# Mutating a minibinder against Brevibacterium ferredoxin

Target, ferredoxin from Brevibacterium: MMSNPEKVTVEEPICIGSGSCARLAPGWFRMDEARGVAVVTDDVDDRDPARLELAERTCPVGAIIIEST

Starting binder: PPNPVFKNAGAQRAVDKIERIRMKYRAALDANGELSIDELKDIISDTKNVIGDLDDLINDDKVSDKEKDLLDIIKDQMEVFLRMLQRQLKAKQ

A model of the two together, with the target as the first chain:
Amino acid sequence: MMSNPEKVTVEEPICIGSGSCARLAPGWFRMDEARGVAVVTDDVDDRDPARLELAERTCPVGAIIIEST
Amino acid sequence: PPNPVFKNAGAQRAVDKIERIRMKYRAALDANGELSIDELKDIISDTKNVIGDLDDLINDDKVSDKEKDLLDIIKDQMEVFLRMLQRQLKAKQ
């Protein structure tokens, strides 16, 4: 099992900018306030795979892309 | 796979409904680049239903405060999504 196996990206053109993924998965996402979209964060202090899955599963527009690499 | 975040069965069902909403939305968007009036009405109806479910869970004594905090974040997201869909529907009518 890879300790960090997924490539995580945000499909920014369809992101609704609610801020919820950054609240649900703060170790994975932050808001780019200037553009109003979620981006993958370099601040990995609270990174939890279960919270990433929750953010992805509950994003109604499907802007969060998780790929195994 | 990661462990489930929610232990409450109702919360799990709400997440499952949202995932189905996402699948419908993405299927329509990927096929045609936009949603038809009928697709918008269907997804709006599903979204209102799940917002109601989330609201019920947030007020349920059997749901922990930690779970309620997460559900409230999810409800906020679904409300933004609903408003977006409603604007799209209005623009087509």
């Amino acid at each position: 099992m890879m300790s960090n196996p997924e490539k995580v990206t945000v499909e920014e053109p369809i992101c609704i900018g609610s801020g919820s993924c950054a609240r649900l998965a703060p170790g994975w996402f932050r808001m780019d306030e200037a553009r109003g979209v979620a981006v993958v964060t370099d601040d990995v202090d609270d990174r939890d795979p279960a919270r990433l899955e929750l953010a992805e599963r509950t994003c109604p527009v499907g802007a969060i892309i998780i790929e195994s690499t | 796979p990661p462990n489930p975040v929610f232990k409450n069965a109702g919360a799990q069902r709400a997440v499952d409904k949202i995932e189905r909403i996402r699948m419908k939305y993405r299927a329509a968007l990927d096929a045609n680049g936009e949603l038809s009036i009928d697709e918008l009405k269907d997804i709006i109806s599903d979204t209102k239903n799940v917002i109601g479910d989330l609201d019920d869970l947030i007020n349920d004594d059997k749901v922990s405060d930690k779970e309620k905090d997460l559900l409230d974040i999810i409800k906020d997201q679904m409300e933004v999504f609903l408003r977006m869909l409603q604007r799209q529907l209005k623009a087509k009518q």

All structures and binding effects here were predicted by a model, and experiments might show something different.

## Step 1: Gln77Glu

With Gln77Glu, the binder's predicted association with the target seemed to hold. Gln77, in the binder's third helix, lay against the target's Ser20 and Pro60 and hydrogen-bonded to the backbone of Thr58. Glutamate, similar in shape but lacking the amide donor, kept only the packing. New contacts elsewhere, including a hydrogen bond from binder Arg26 to the target's Gly62 backbone, may have compensated. The starting design was retained.

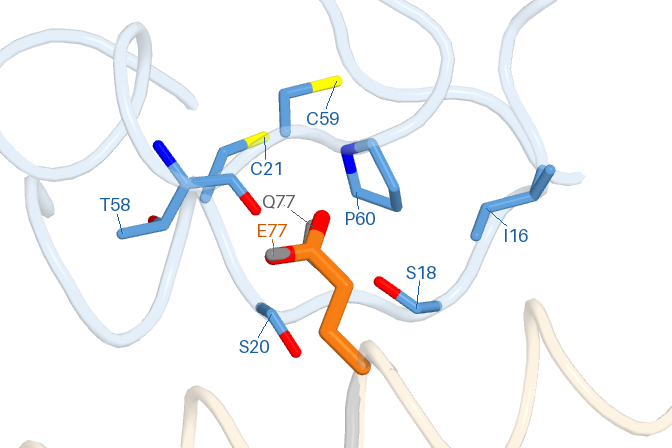
Gln77Glu beside the target's Ser20, Thr58 and Pro60, with the old side chain gray, the new one orange and target residues blue. Each close-up shows one of several predicted models, with close polar atoms joined by dashes; some don't hold up in repeat predictions, and the text doesn't count them.

## Step 2: Asn3His

Compared with the best design so far, the binder carrying Asn3His showed essentially unchanged predicted affinity. Asn3, in the binder's N-terminal loop, had only grazed the target's Ala50. Histidine rested against the target's Glu53 and hydrogen-bonded to it, but this brought no clear benefit and the mutation was dropped.

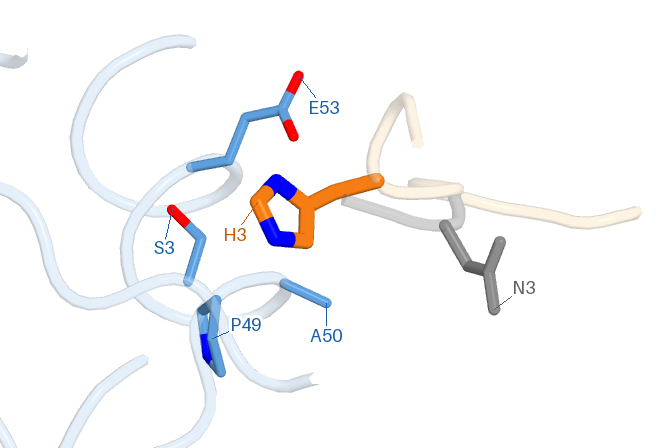
Asn3His near the target's Ala50 and Glu53.

## Step 3: Arg87Lys

With Arg87Lys in place, modelled binding stayed level. This third-helix mutation preserved the positive charge, and neither side chain made lasting contact with the target. It was not kept.

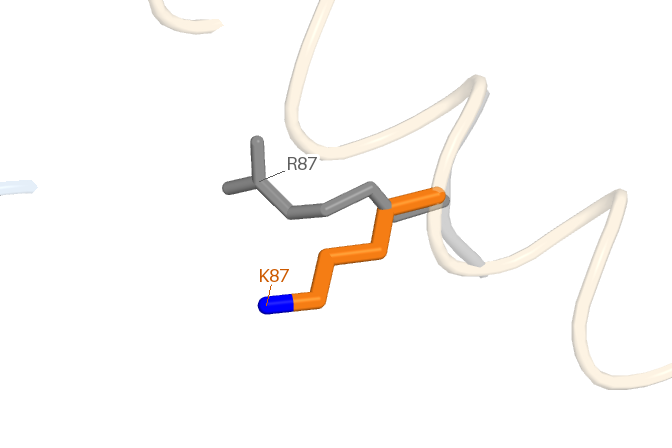
Arg87Lys, with no target residue close enough to be drawn.

## Step 4: Tyr25Phe + Ser45Ala + Gln77Glu

Tyr25Phe + Ser45Ala + Gln77Glu left the binder's predicted hold on the target about as it was. In the first helix, phenylalanine covered the target's Val61 as tyrosine had, while position 45, in the second helix, stayed off the interface. Glu77 again gave up the hydrogen bond to the target's Thr58, and binder Leu70 gained contact with the target's Arg51. None was adopted.

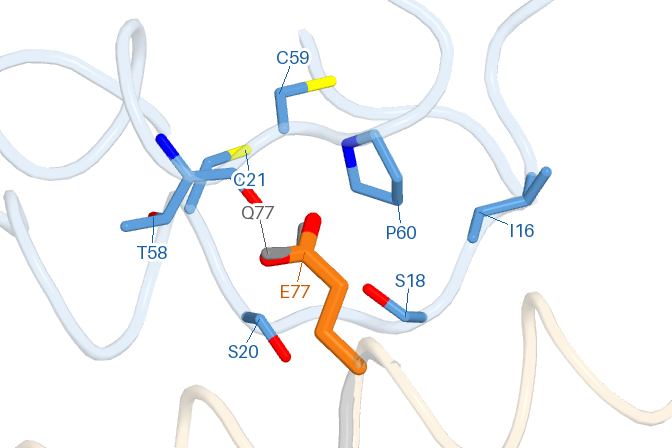
Gln77Glu among the target's Ser20, Thr58 and Pro60.

## Step 5: Leu29Tyr + Asp76Glu + Val80Thr

The Leu29Tyr + Asp76Glu + Val80Thr variant looked, in the prediction, neither better nor worse than the best design so far. In the first helix, the larger Tyr29 settled against the target's Ile14, which leucine had only brushed. In the third, Glu76 preserved the salt bridge to the target's Arg23, and Thr80, branched like valine, still met Ile16 and Ser18. These last two mutations conserved charge or shape, which probably limited their effect. The starting design remained in place.

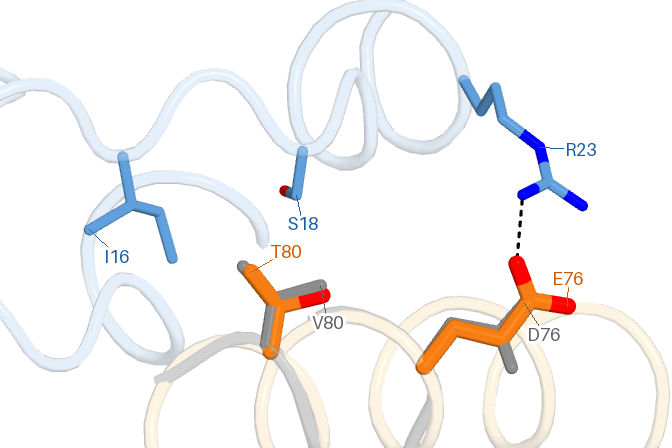
Val80Thr and Asp76Glu facing the target's Ile16, Ser18 and Arg23.

## Step 6: Arg22Lys + Gln77Arg + Phe81Ile

With Arg22Lys + Gln77Arg + Phe81Ile, the predicted association seemed to deteriorate sharply. Lys22, in the first helix, kept arginine's salt bridge to the target's Glu56 but lost the hydrogen bond to its backbone. Ile81, in the third, still touched the target's Pro60 and Val61, though with a smaller side chain. Arg77 reached further than glutamine, hydrogen-bonding to the target's Ser20, Ala55 and Thr58, while binder Asp16 lost its salt bridge to the target's Arg57.

Fitting in the long, charged arginine may have shifted the binder, but no mutation could be blamed individually. Extra hydrogen bonds did not ensure a better design, and the set was rejected.

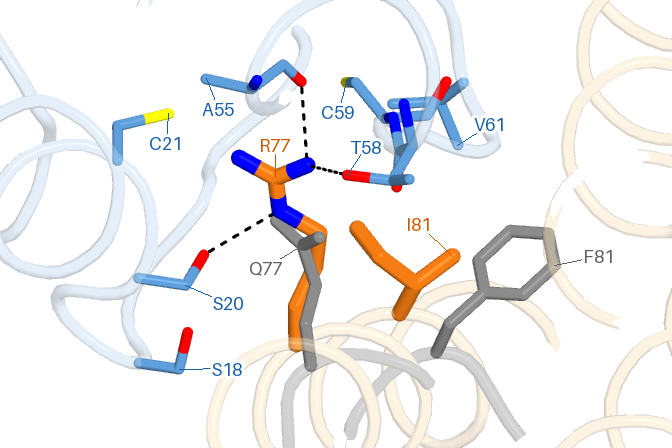
Gln77Arg and Phe81Ile with the target's Ser20, Ala55, Thr58 and Val61.

## Step 7: Gln12Arg

Relative to the best design so far, the binder carrying Gln12Arg showed no real change in computed affinity. Neither residue engaged the target consistently, so the added charge apparently found no partner. Glutamine stayed.

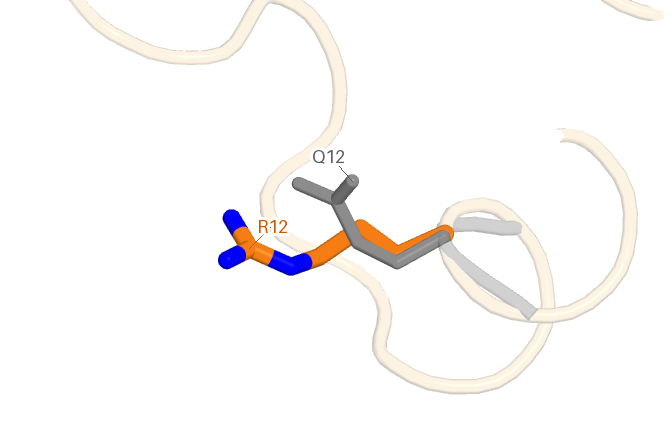
Gln12Arg, with no target residue within drawing range.

## Step 8: Val5Arg + Asp16Glu + Asp76Trp

With Val5Arg + Asp16Glu + Asp76Trp in place, predicted binding stayed level. Loop residue 5 traded nonpolar contact with the target's Ala50 and Leu54 for a salt bridge to Glu53. In the first helix, Glu16 lost aspartate's bridge to the target's Arg57. Trp76 gave up the bridge to the target's Arg23, instead leaning on Ser18 and hydrogen-bonding to its backbone. Gains and losses may have cancelled, and the mutations were set aside.

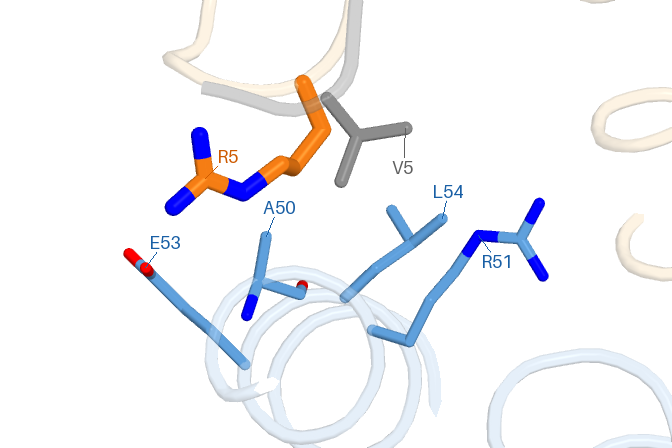
Val5Arg beside the target's Ala50, Glu53 and Leu54.

## Step 9: Pro4Ser + Glu19Asp + Asp46Gln

Pro4Ser + Glu19Asp + Asp46Gln left the modelled hold on the target tighter. Position 4 in the loop and position 46 in the second helix had no persistent target contact before or after. In the first helix, Glu19 had formed a salt bridge with the target's Arg57, whereas the shorter aspartate simply lay against it.

Elsewhere, binder Val5, Val15 and Arg22 gained packing with the target's Arg51, Leu54 and Cys59, respectively, although Arg22 lost its hydrogen bond to the Glu56 backbone. The binder may have seated more snugly, but the credit could not be divided. All three mutations were carried forward in the new best design so far.

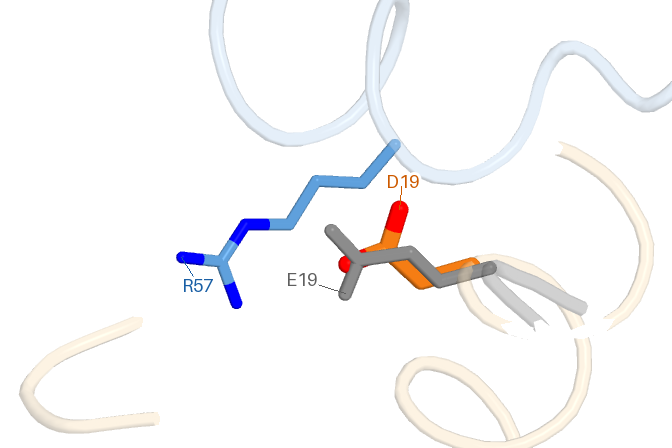
Glu19Asp next to the target's Arg57.

## Step 10: Ile21Glu + Ile74Met + Gln77Asn

The Ile21Glu + Ile74Met + Gln77Asn variant was predicted to be a worse binder than the best design so far. First-helix position 21 still only skimmed the target's Pro60, and third-helix Met74 kept isoleucine's contacts with Leu24 and Thr58. Asn77 retained the bond to the target's Thr58 backbone and added hydrogen bonds to Ser18 and Ser20, but no longer reached Pro60. The backbone of binder Ile73 also lost its hydrogen bond to the target's Ser20. These losses may have outweighed the new bonds, and the variant was discarded.

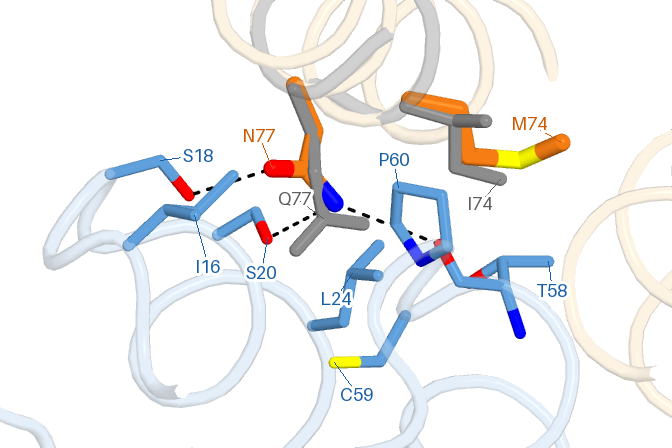
Gln77Asn and Ile74Met with the target's Ser18, Ser20, Leu24, Thr58 and Pro60.

## Step 11: Val5Ala + Gln77Thr + Met84Leu

With Val5Ala + Gln77Thr + Met84Leu, the computed association seemed to weaken. The smaller Ala5 kept contact with the target's Leu54 but lost Ala50 and Arg51. Thr77 still touched the target's Pro60 and hydrogen-bonded to Ser18 and Ser20 instead of Thr58. Third-helix position 84 remained marginal.

Binder Arg22 also lost its salt bridge to the target's Glu56, and binder Ile73 its bond to the target's Ser20. Shortening two interface side chains may have unsettled the fit. Nothing was kept.

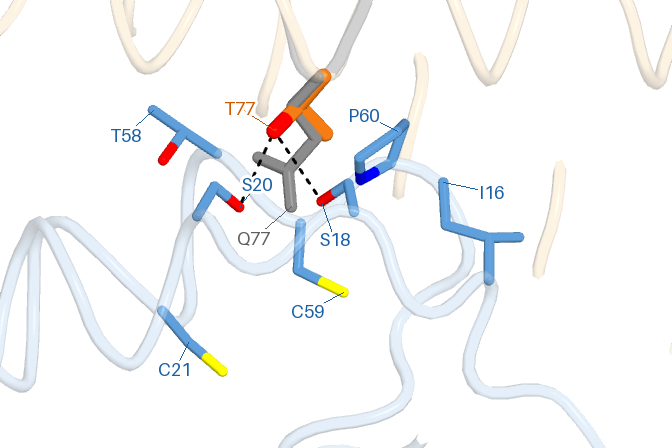
Gln77Thr near the target's Ser18, Ser20, Thr58 and Pro60.

## Step 12: Tyr25Phe

Against the best design so far, the binder carrying Tyr25Phe alone showed about the same predicted affinity. Both rings rested on the target's Val61, suggesting, in line with step 4, that the hydroxyl contributed little. Tyrosine was retained.

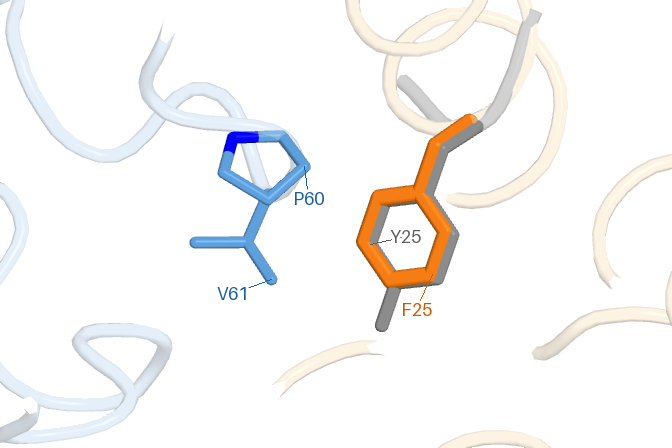
Tyr25Phe beside the target's Pro60 and Val61.

## Step 13: Arg26Ser + Leu70Glu + Gln77Ser

With Arg26Ser + Leu70Glu + Gln77Ser in place, predicted binding fell steeply. Arg26, in the first helix, had made a salt bridge with the target's Glu11 and a hydrogen bond to the Gly62 backbone; serine made neither. Ser77 hydrogen-bonded to the target's Ser18 and Ser20 but gave up glutamine's packing and its bond to Thr58.

Third-helix Glu70 replaced leucine's packing against the target's Arg51 with a salt bridge and touched Leu24. That was apparently too little to offset the two shortened side chains, and the set was rejected.

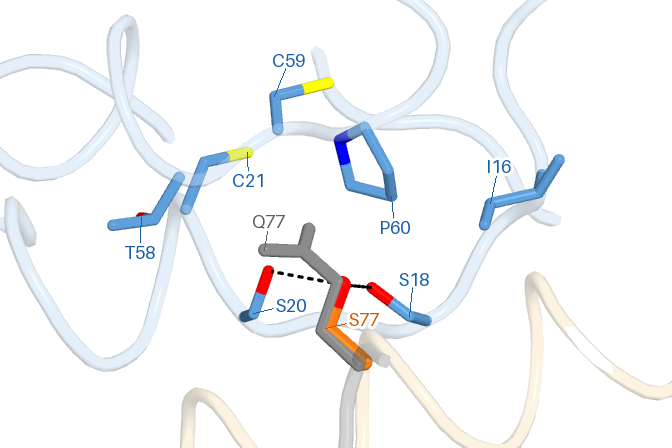
Gln77Ser among the target's Ser18, Ser20, Thr58 and Pro60.

## Step 14: Gln77Glu

Gln77Glu, now made on the step 9 design, left the expected hold on the target as it was. Glutamate again stayed against the target's Ser20 and Pro60 without bonding to Thr58. This suggested that the side chain's length and shape mattered more than that hydrogen bond. Glutamine was kept.

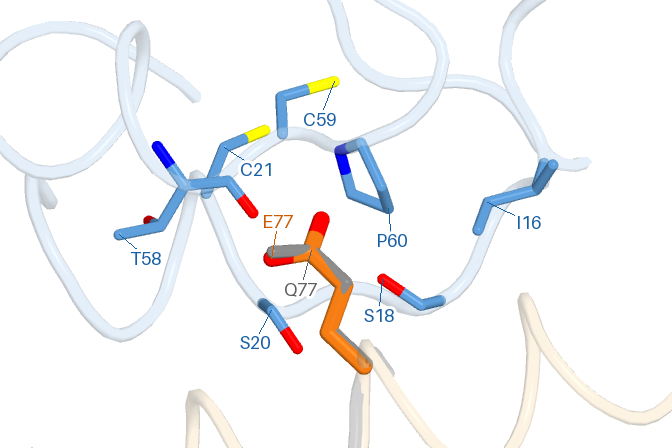
Gln77Glu with the target's Ser20, Thr58 and Pro60.

## Step 15: Val5Pro + Tyr25Phe + Gln77Leu

In the model, the Val5Pro + Tyr25Phe + Gln77Leu variant looked like a worse binder than the best design so far. Phe25 still covered the target's Val61 and had been neutral alone, which pointed to the other mutations. Pro5 lost the target's Ala50 and Arg51, keeping only Leu54. Leu77 touched the target's Ser20 and Pro60 without bonding to Thr58, and binder Ile73 lost its backbone bond to the target's Ser20. A branched, nonpolar side chain may have suited this partly polar site less well than glutamine or glutamate. The variant was dropped.

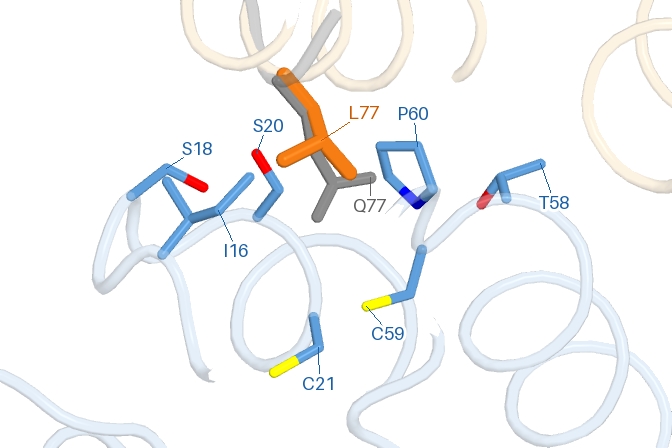
Gln77Leu facing the target's Ser20, Thr58 and Pro60.

## Step 16: Pro1Ser

With Pro1Ser, the predicted association seemed to improve. Neither proline nor serine at the binder's N-terminus made lasting contact with the target, so the contacts did not explain the gain. The mutation was kept.

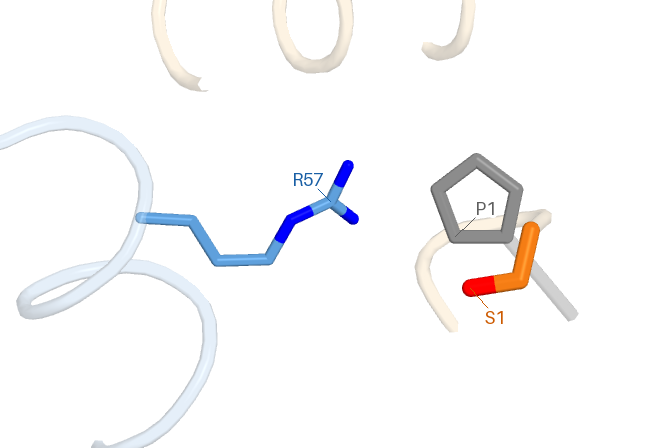
Pro1Ser with the target's Arg57.

## The final design and what the target wants

The best design overall carried Pro1Ser + Pro4Ser + Glu19Asp + Asp46Gln. It was predicted to bind better than the starting design, with a confidently modelled interface in which binder Asp19 also formed a salt bridge with the target's Arg57.

Final binder: SPNSVFKNAGAQRAVDKIDRIRMKYRAALDANGELSIDELKDIISQTKNVIGDLDDLINDDKVSDKEKDLLDIIKDQMEVFLRMLQRQLKAKQ

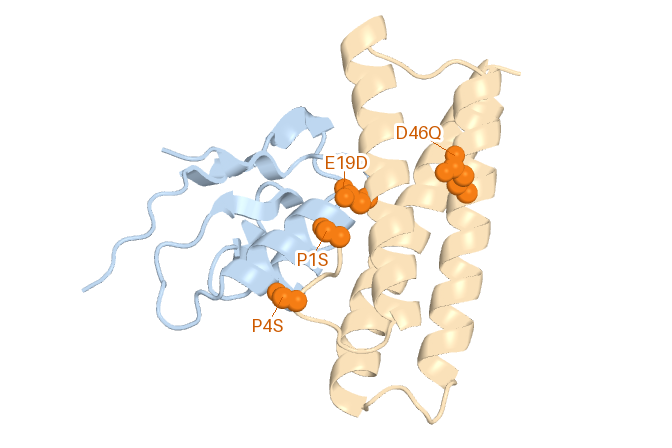
The final complex, with the target pale blue, the binder pale orange and the side chains that differ from the start as orange spheres.

The predictions favored a nonpolar face built mainly from the binder's first and third helices. Tyr25, Met78 and Phe81 covered the target's Pro60 and Val61, with either tyrosine or phenylalanine serving at 25. Val5, Phe6, Val15, Ile18, Ile73 and Ile74 covered the patch formed by the target's Leu24, Leu54 and Thr58.

Around this face, the favored designs paired opposite charges. Binder Arg22 and Arg26 met the target's Glu56 and Glu11, while acidic residues at binder positions 16, 19 and 76 met the target's Arg57 and Arg23. The bridges from 16 and 76 appeared replaceable when other contacts were gained.

At binder position 77, the predictions favored glutamine or glutamate, spanning the target's Ser20 and Pro60. Every variant with arginine, asparagine, threonine, serine or leucine there fared worse, though each carried other mutations too. With the same caveat, the predictions argued against shortening Arg26, placing alanine or proline at position 5, and trading close packing or Ile73's backbone bond to the target's Ser20 for extra side-chain hydrogen bonds.